Client: What is the target, and how does the starting design sit on it?

The target is a cyclic nucleotide-binding domain-containing protein from candidate phyla bacteria: MPSLERDVETLRNIPLFAELPTARLKLIAYTAEVIRFEPEEVIVQQGDPADAVYIIAEGEAEVWLADDHGHTMRLGAMGQHTLFGETAVLCRSRRTATVRAKTPVVTFKISANVFLDLVRQSPEIGMQVMTVLAERLERSTARLMKHEHP

The starting minibinder is: EDEEEEDEEEVRRLLRIMASLKPFLSKSAVRKLARFLRRLMRRAGGNPEITRELREFIRVIES

Structure prediction before any mutation:
Amino acid sequence: MPSLERDVETLRNIPLFAELPTARLKLIAYTAEVIRFEPEEVIVQQGDPADAVYIIAEGEAEVWLADDHGHTMRLGAMGQHTLFGETAVLCRSRRTATVRAKTPVVTFKISANVFLDLVRQSPEIGMQVMTVLAERLERSTARLMKHEHP
Amino acid sequence: EDEEEEDEEEVRRLLRIMASLKPFLSKSAVRKLARFLRRLMRRAGGNPEITRELREFIRVIES
């Protein structure tokens, strides 16, 4: 199918996968599950076991958090070429937020075992994951220093 | 509104994730990470709980 070449191109645009050889990207694209979601459909549910990571190939999704009191808040939105769901897989924890399609969304679903194997077998992927986490850590720490009255 | 507590928990969660990745990093990557964390710790000096957590994490990854 011609879509494999398009899927490889989508994967190459993900920073985590940018340094992988083309043969490896083809294998990931071939084994990844393509899943389509209609607007309002839940892609991952807060509290569920983390069994996969997702890459948005098309569309936009929203991230929602429910607190211990049942209050929900929107944390943000994600679009094309965004990897999500990796945190719970890396931590071996349950999903920490709900991701819901805002538009029609097409995703690549990569199983947790495949994703963890990629991290284990490639120091380059491990370093890229660490870089993304370090950037998030820097932003969270900066917010703590610049705490302001609403 | 507990934005400060959420940011502190985010820092702890991120450090936990990074600890789980340490076995997969090269020694040079660990050194780069430690340098980054020390810089971050200096910038975060207004929060003693987070500073303590960063310092302990640096000791763990360099051991």

Consultant: All structures and outcomes here are computed, so read every binding effect as a prediction. The binder has 63 residues, and any higher number belongs to the target.

The binder's first helix lays V11, L14, L15, M18 and L21 along a largely hydrophobic target surface that includes M130, L133 and L137. Its second helix adds L33, F36 and L40, and its third puts I50 against L144. Salt bridges join D7 to R143, E10 to R136 and R43 to E138. Each variant is compared with the parent, the best design so far.

Client: What happens with S20→F + L40→N + L54→W?

Consultant: L40 rests against L137, E138 and T141, while S20 only grazes L90 and L54 grazes L137. The variant ranks lower, with no reliable bound arrangement. A polar asparagine may suit the hydrophobic contact poorly, or the aromatics may crowd their surroundings.

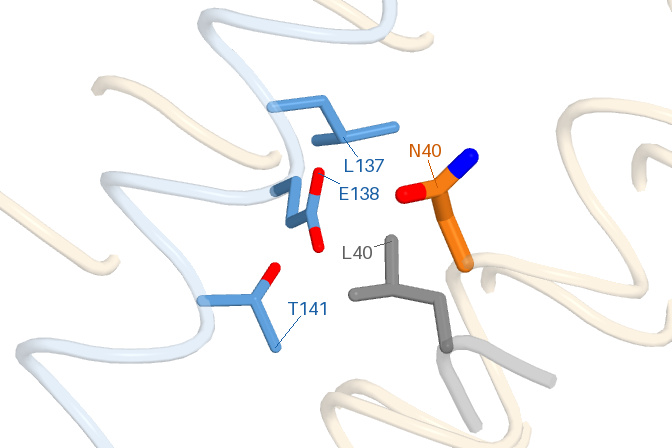
L40→N near target L137, E138 and T141, with the old side chain gray, the new one orange and target residues blue. Only one of the repeated predictions is pictured each time, with dashes for its possible hydrogen bonds; only those that persist from model to model count as bonds in the text.

Client: And L15→Y + L37→K?

Consultant: Both leucines meet L137, though L37 only lightly. The modelled interface deteriorates, and the binder's placement becomes uncertain. Added bulk or charge beside that target leucine could be responsible.

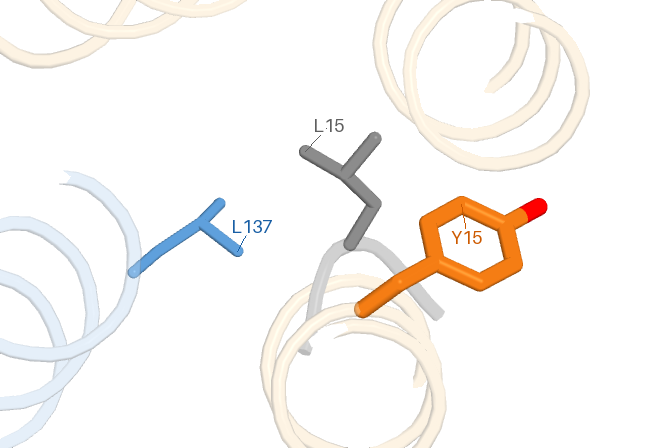
L15→Y beside target L137.

Client: How about L15→M + F24→Y?

Consultant: L15 lies against L137, and F24 against R120. This variant scores level with the parent, which stays. M15 only brushes L137, while Y24 keeps the R120 contact, so both conservative replacements seem tolerated.

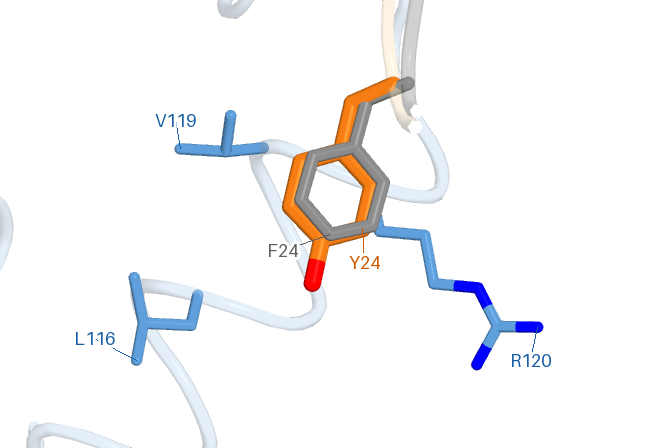
F24→Y near target L116, V119 and R120.

Client: What does E10→A + I50→M do?

Consultant: E10 pairs with R136 and touches S140; I50 contacts L144. The combination is predicted to impair binding, and no dependable complex emerges. Losing a polar side chain or a branched hydrophobic one might explain it.

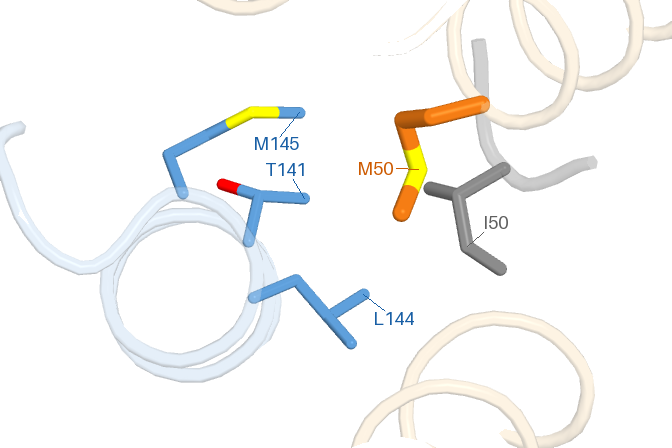
I50→M near target T141, L144 and M145.

Client: And E4→K + E10→L + L14→I?

Consultant: E4 skims L144 and H147, E10 has its R136 salt bridge, and L14 sits against R136 and L137. The variant scores below the parent, without a trustworthy pose. Leucine cannot replace glutamate's polar interactions, and isoleucine branches closer to the backbone, but neither is isolated as the cause.

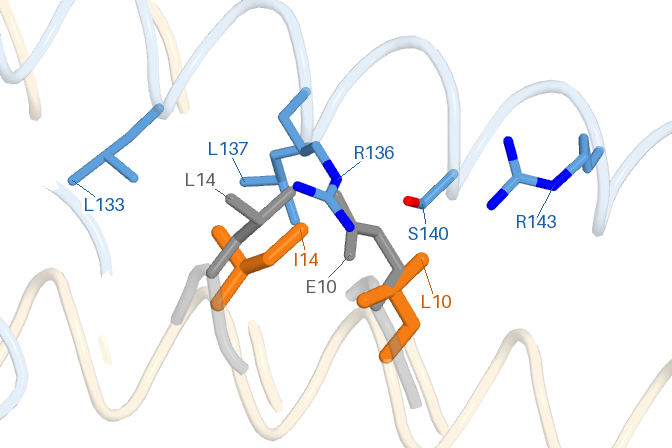
L14→I + E10→L near target L133, R136, L137 and S140.

Client: What about E4→K + I17→A?

Consultant: E4 is only loosely in contact, whereas I17 meets T87, L90, C91 and L133. The modelled interface improves greatly, and this becomes the parent. K4 lies against H147 and forms a salt bridge with E148. A17 still touches L90 and L133, and binder R13 gains T96. A smaller residue may let the helix settle better, and the charge pair may help, though their shares cannot be separated.

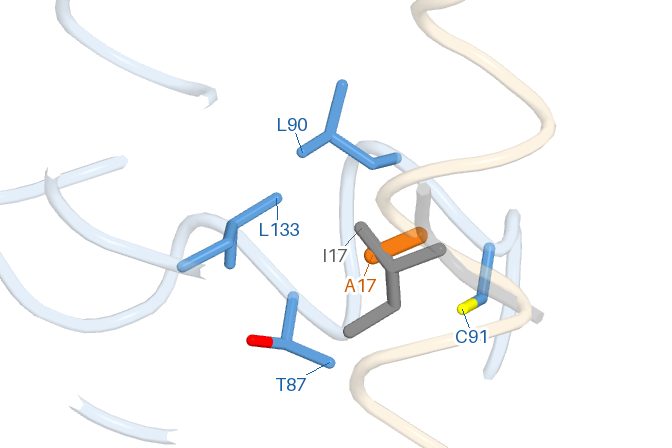
I17→A among target T87, L90, C91 and L133.

Client: How does E6→A + R13→H + L21→F fare?

Consultant: E6 brushes L65 and L75, R13 contacts T96, and L21 fits against L90, V129 and M130. The variant ranks far lower. A6 remains marginal, H13 adds T87 and C91, and F21 adds V119 and G126. Binder S20 even gains a hydrogen bond to L90's backbone, but A17 loses L90 and L133. The rings may prop that stretch of helix away from the target.

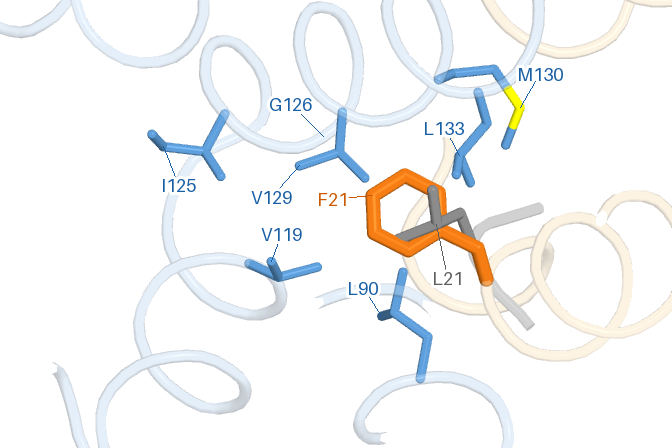
L21→F among target L90, V119, G126, V129 and M130.

Client: And E3→Q + L15→M?

Consultant: Here E3 just reaches H147, and L15 just reaches L137. Predicted binding is essentially unchanged, so neither is kept. Q3 sits more fully against H147, while M15 has no consistent target contact. Methionine again seems acceptable at 15.

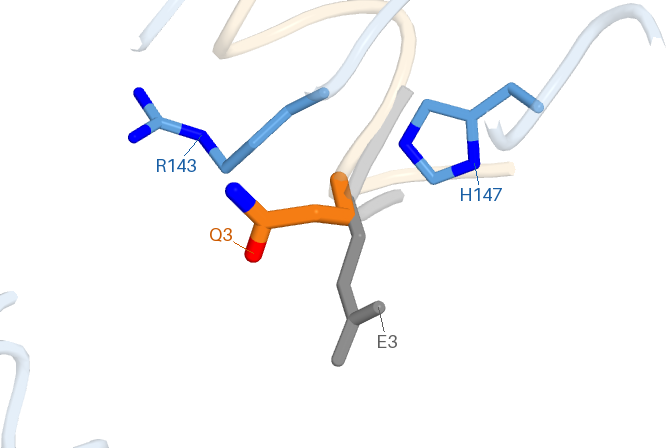
E3→Q near target R143 and H147.

Client: What comes of K4→D + G46→L?

Consultant: K4 contacts H147 and pairs with E148; G46, in a loop, skirts M145, E148 and H149. The variant ranks alongside the parent and is not adopted. D4 meets L144 and L46 meets T141, while binder L40 loses T141 and I50 loses L144. The K4 salt bridge thus looks dispensable, unless L46 compensates.

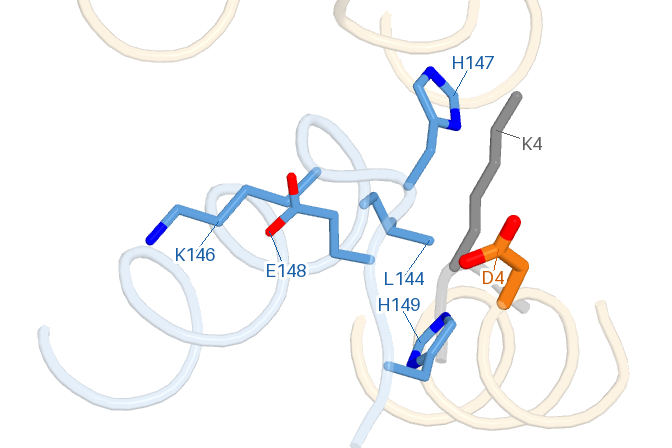
K4→D near target L144, H147 and E148.

Client: And K4→Y + S20→L?

Consultant: K4 has those same contacts, and S20 grazes L90. The pair is predicted to impair binding. Y4 keeps H147 without the salt bridge, L20 lightly touches L90 and C91, and binder R16 gains C91. Since D4 also lacks that bridge, its loss is a weak explanation. Bulk at 20 is a possibility, as the F20 variant also ranks lower.

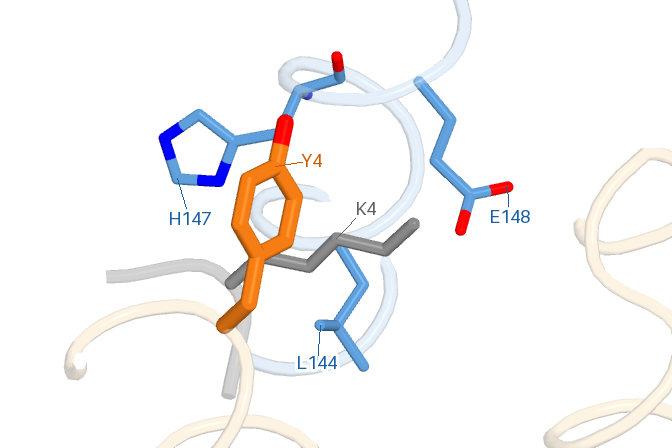
K4→Y near target L144, H147 and E148.

Client: What about E3→M + D7→L?

Consultant: E3 brushes H147, while D7 contacts L144 and forms a salt bridge with R143. This variant scores above the parent and replaces it. M3 reaches L65, A66, D67, H71 and M73, and L7 spans L65, M73, S140, R143 and L144. Binder E6 gains D67 and A17 gains T87. Covering the hydrophobic strand residues L65 and M73 plausibly outweighs the lost salt bridges, both D7's and the one from E10 to R136.

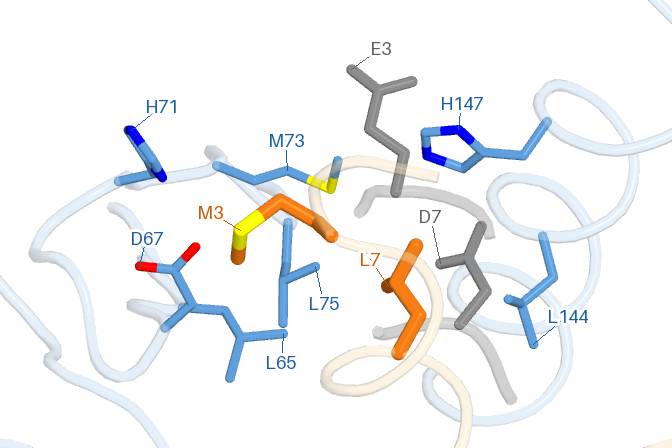
D7→L + E3→M near target L65, D67, M73 and L144.

Client: And R43→K + G45→S?

Consultant: R43 leans on E138 and pairs with its charge; G45 grazes M145. The modelled interface holds steady, and the parent stands. K43 preserves the salt bridge, as expected of another positive residue, and S45 makes no lasting contact.

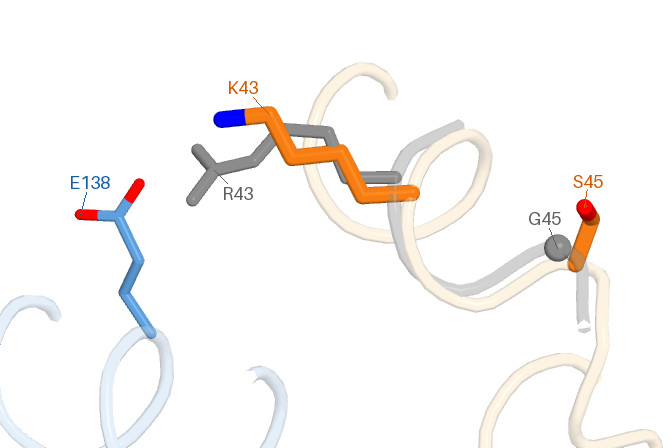
R43→K + G45→S with target E138.

Client: How does R16→E + L33→F compare?

Consultant: R16 touches C91, and L33 touches M130. The variant scores about the same and is left aside. E16 retains C91 despite the charge reversal, and F33 spreads over M127, M130, T131 and A134. There seems to be room for a ring, without a net benefit in this pairing.

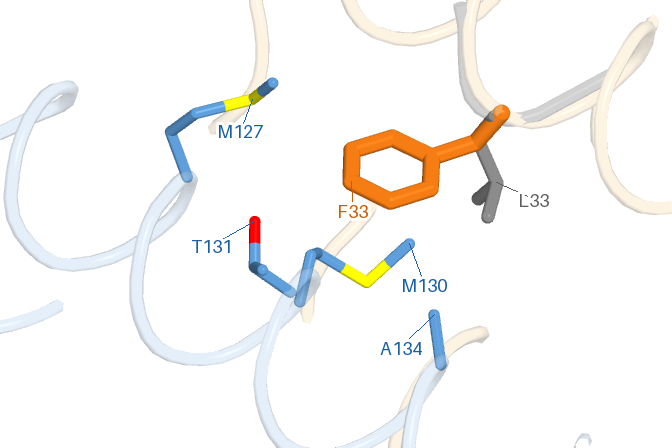
L33→F near target M127, M130, T131 and A134.

Client: What happens with L21→M + A44→F?

Consultant: L21 sits against L90, V129 and M130, while A44 skims T141 and M145. The modelled interface deteriorates. M21 reaches V119 and G126 but gives up M130. F44 presses on T141 and M145; binder L40 loses T141 as V11 gains it, and binder D2 nears the like-charged D67. Both replacements at 21 extend toward G126 in lower-ranking variants, hinting that leucine fits best, though neither comes alone.

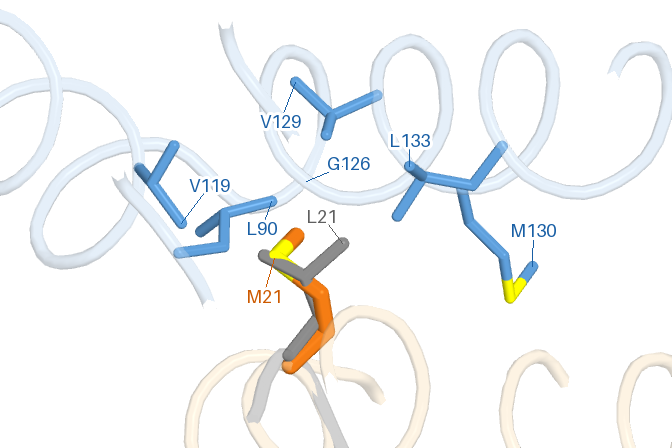
L21→M among target L90, V119, G126, V129 and M130.

Client: And E1→D + E10→Q + G46→S?

Consultant: E1 has no stable contact, E10 now only brushes L75, T96 and S140, and G46 skirts M145 and E148. These replacements are predicted to improve binding, giving a new parent. D1 hydrogen-bonds to H147, and Q10 meets L65 and hydrogen-bonds to T96's backbone. S46 stays peripheral. Binder D2 bonds to H69, albeit close to negative D67, while M3 loses A66 and A17 loses L133. The new hydrogen bonds may explain the gain: glutamine can donate one, which charged glutamate cannot.

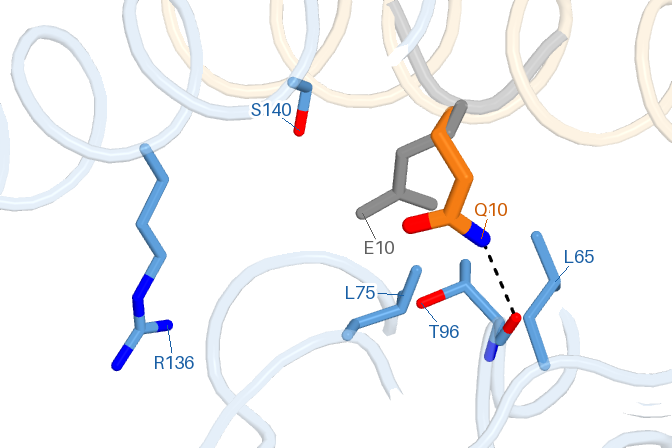
E10→Q near target L65, L75, T96, R136 and S140.

Client: What does R13→E + L15→E do?

Consultant: R13 rests on T96, and L15 on L137. The variant scores far below the parent, with no credible docking. A charge against hydrophobic L137 is probably costly, although the reversal at 13 may also matter.

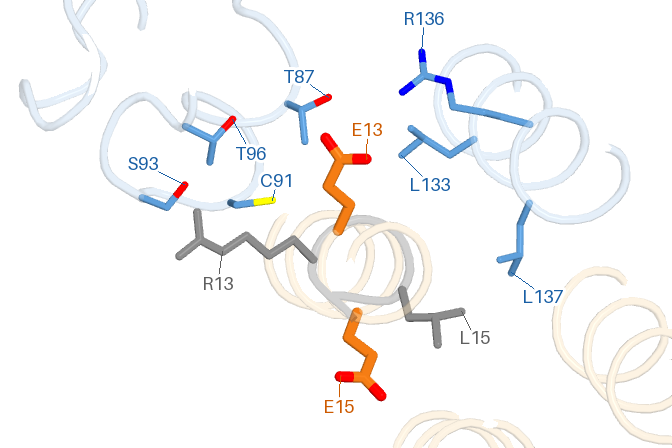
R13→E + L15→E near target C91, T96, L133 and L137.

Client: And K4→R + R43→Q?

Consultant: K4 forms a salt bridge with E148, and R43 with E138. The ranking hardly moves, so the parent stays. R4 touches E148 without a salt bridge, and Q43 merely brushes M145. Neither charge pair appears essential.

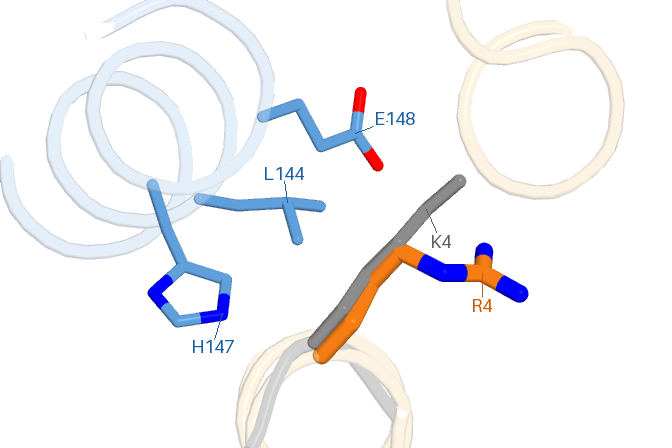
K4→R near target L144, H147 and E148.

Client: Which design comes out best overall?

Consultant: The one carrying E1→D + E3→M + E4→K + D7→L + E10→Q + I17→A + G46→S. It ranks far higher than the start, with a confidently predicted interface.

Its sequence is: DDMKEELEEQVRRLLRAMASLKPFLSKSAVRKLARFLRRLMRRAGSNPEITRELREFIRVIES

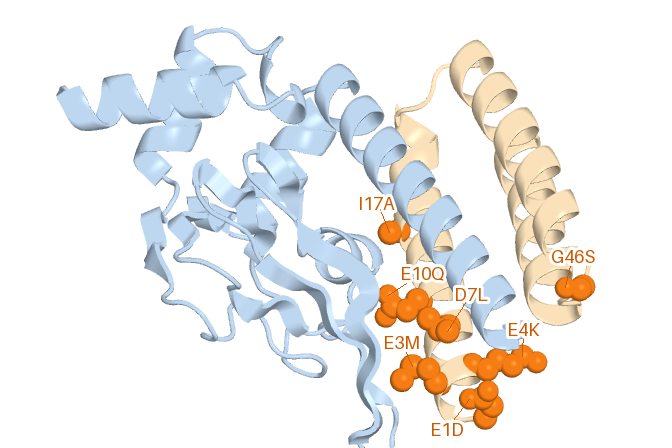
The final complex, with the target pale blue, the binder pale orange and side chains that differ from the start as orange spheres.

Client: So what does this target want from a binder?

Consultant: The predictions favor a hydrophobic face along the target helix bearing M130, L133, A134 and L137. Binder V11, L14, L15, M18, L21, L33, F36 and L40 supply it, with I50 against L144; V11, M18 and F36 are never varied, so their role rests on contacts alone. The higher-ranking designs also have a small residue at 17 facing L90, and nonpolar side chains at 3 and 7 covering L65 and M73. Around these, the predictions favor hydrogen-bonding residues, such as Q10 toward T96's backbone and D1 toward H147. The salt bridges from positions 4 and 43 look optional.

They disfavor charged or polar replacements facing L137, notably at 15 and 40, bulk at 20, and longer or larger residues at 21. Every replacement comes with others, so these preferences are inferences, and extra contacts alone are no guarantee of better predicted binding.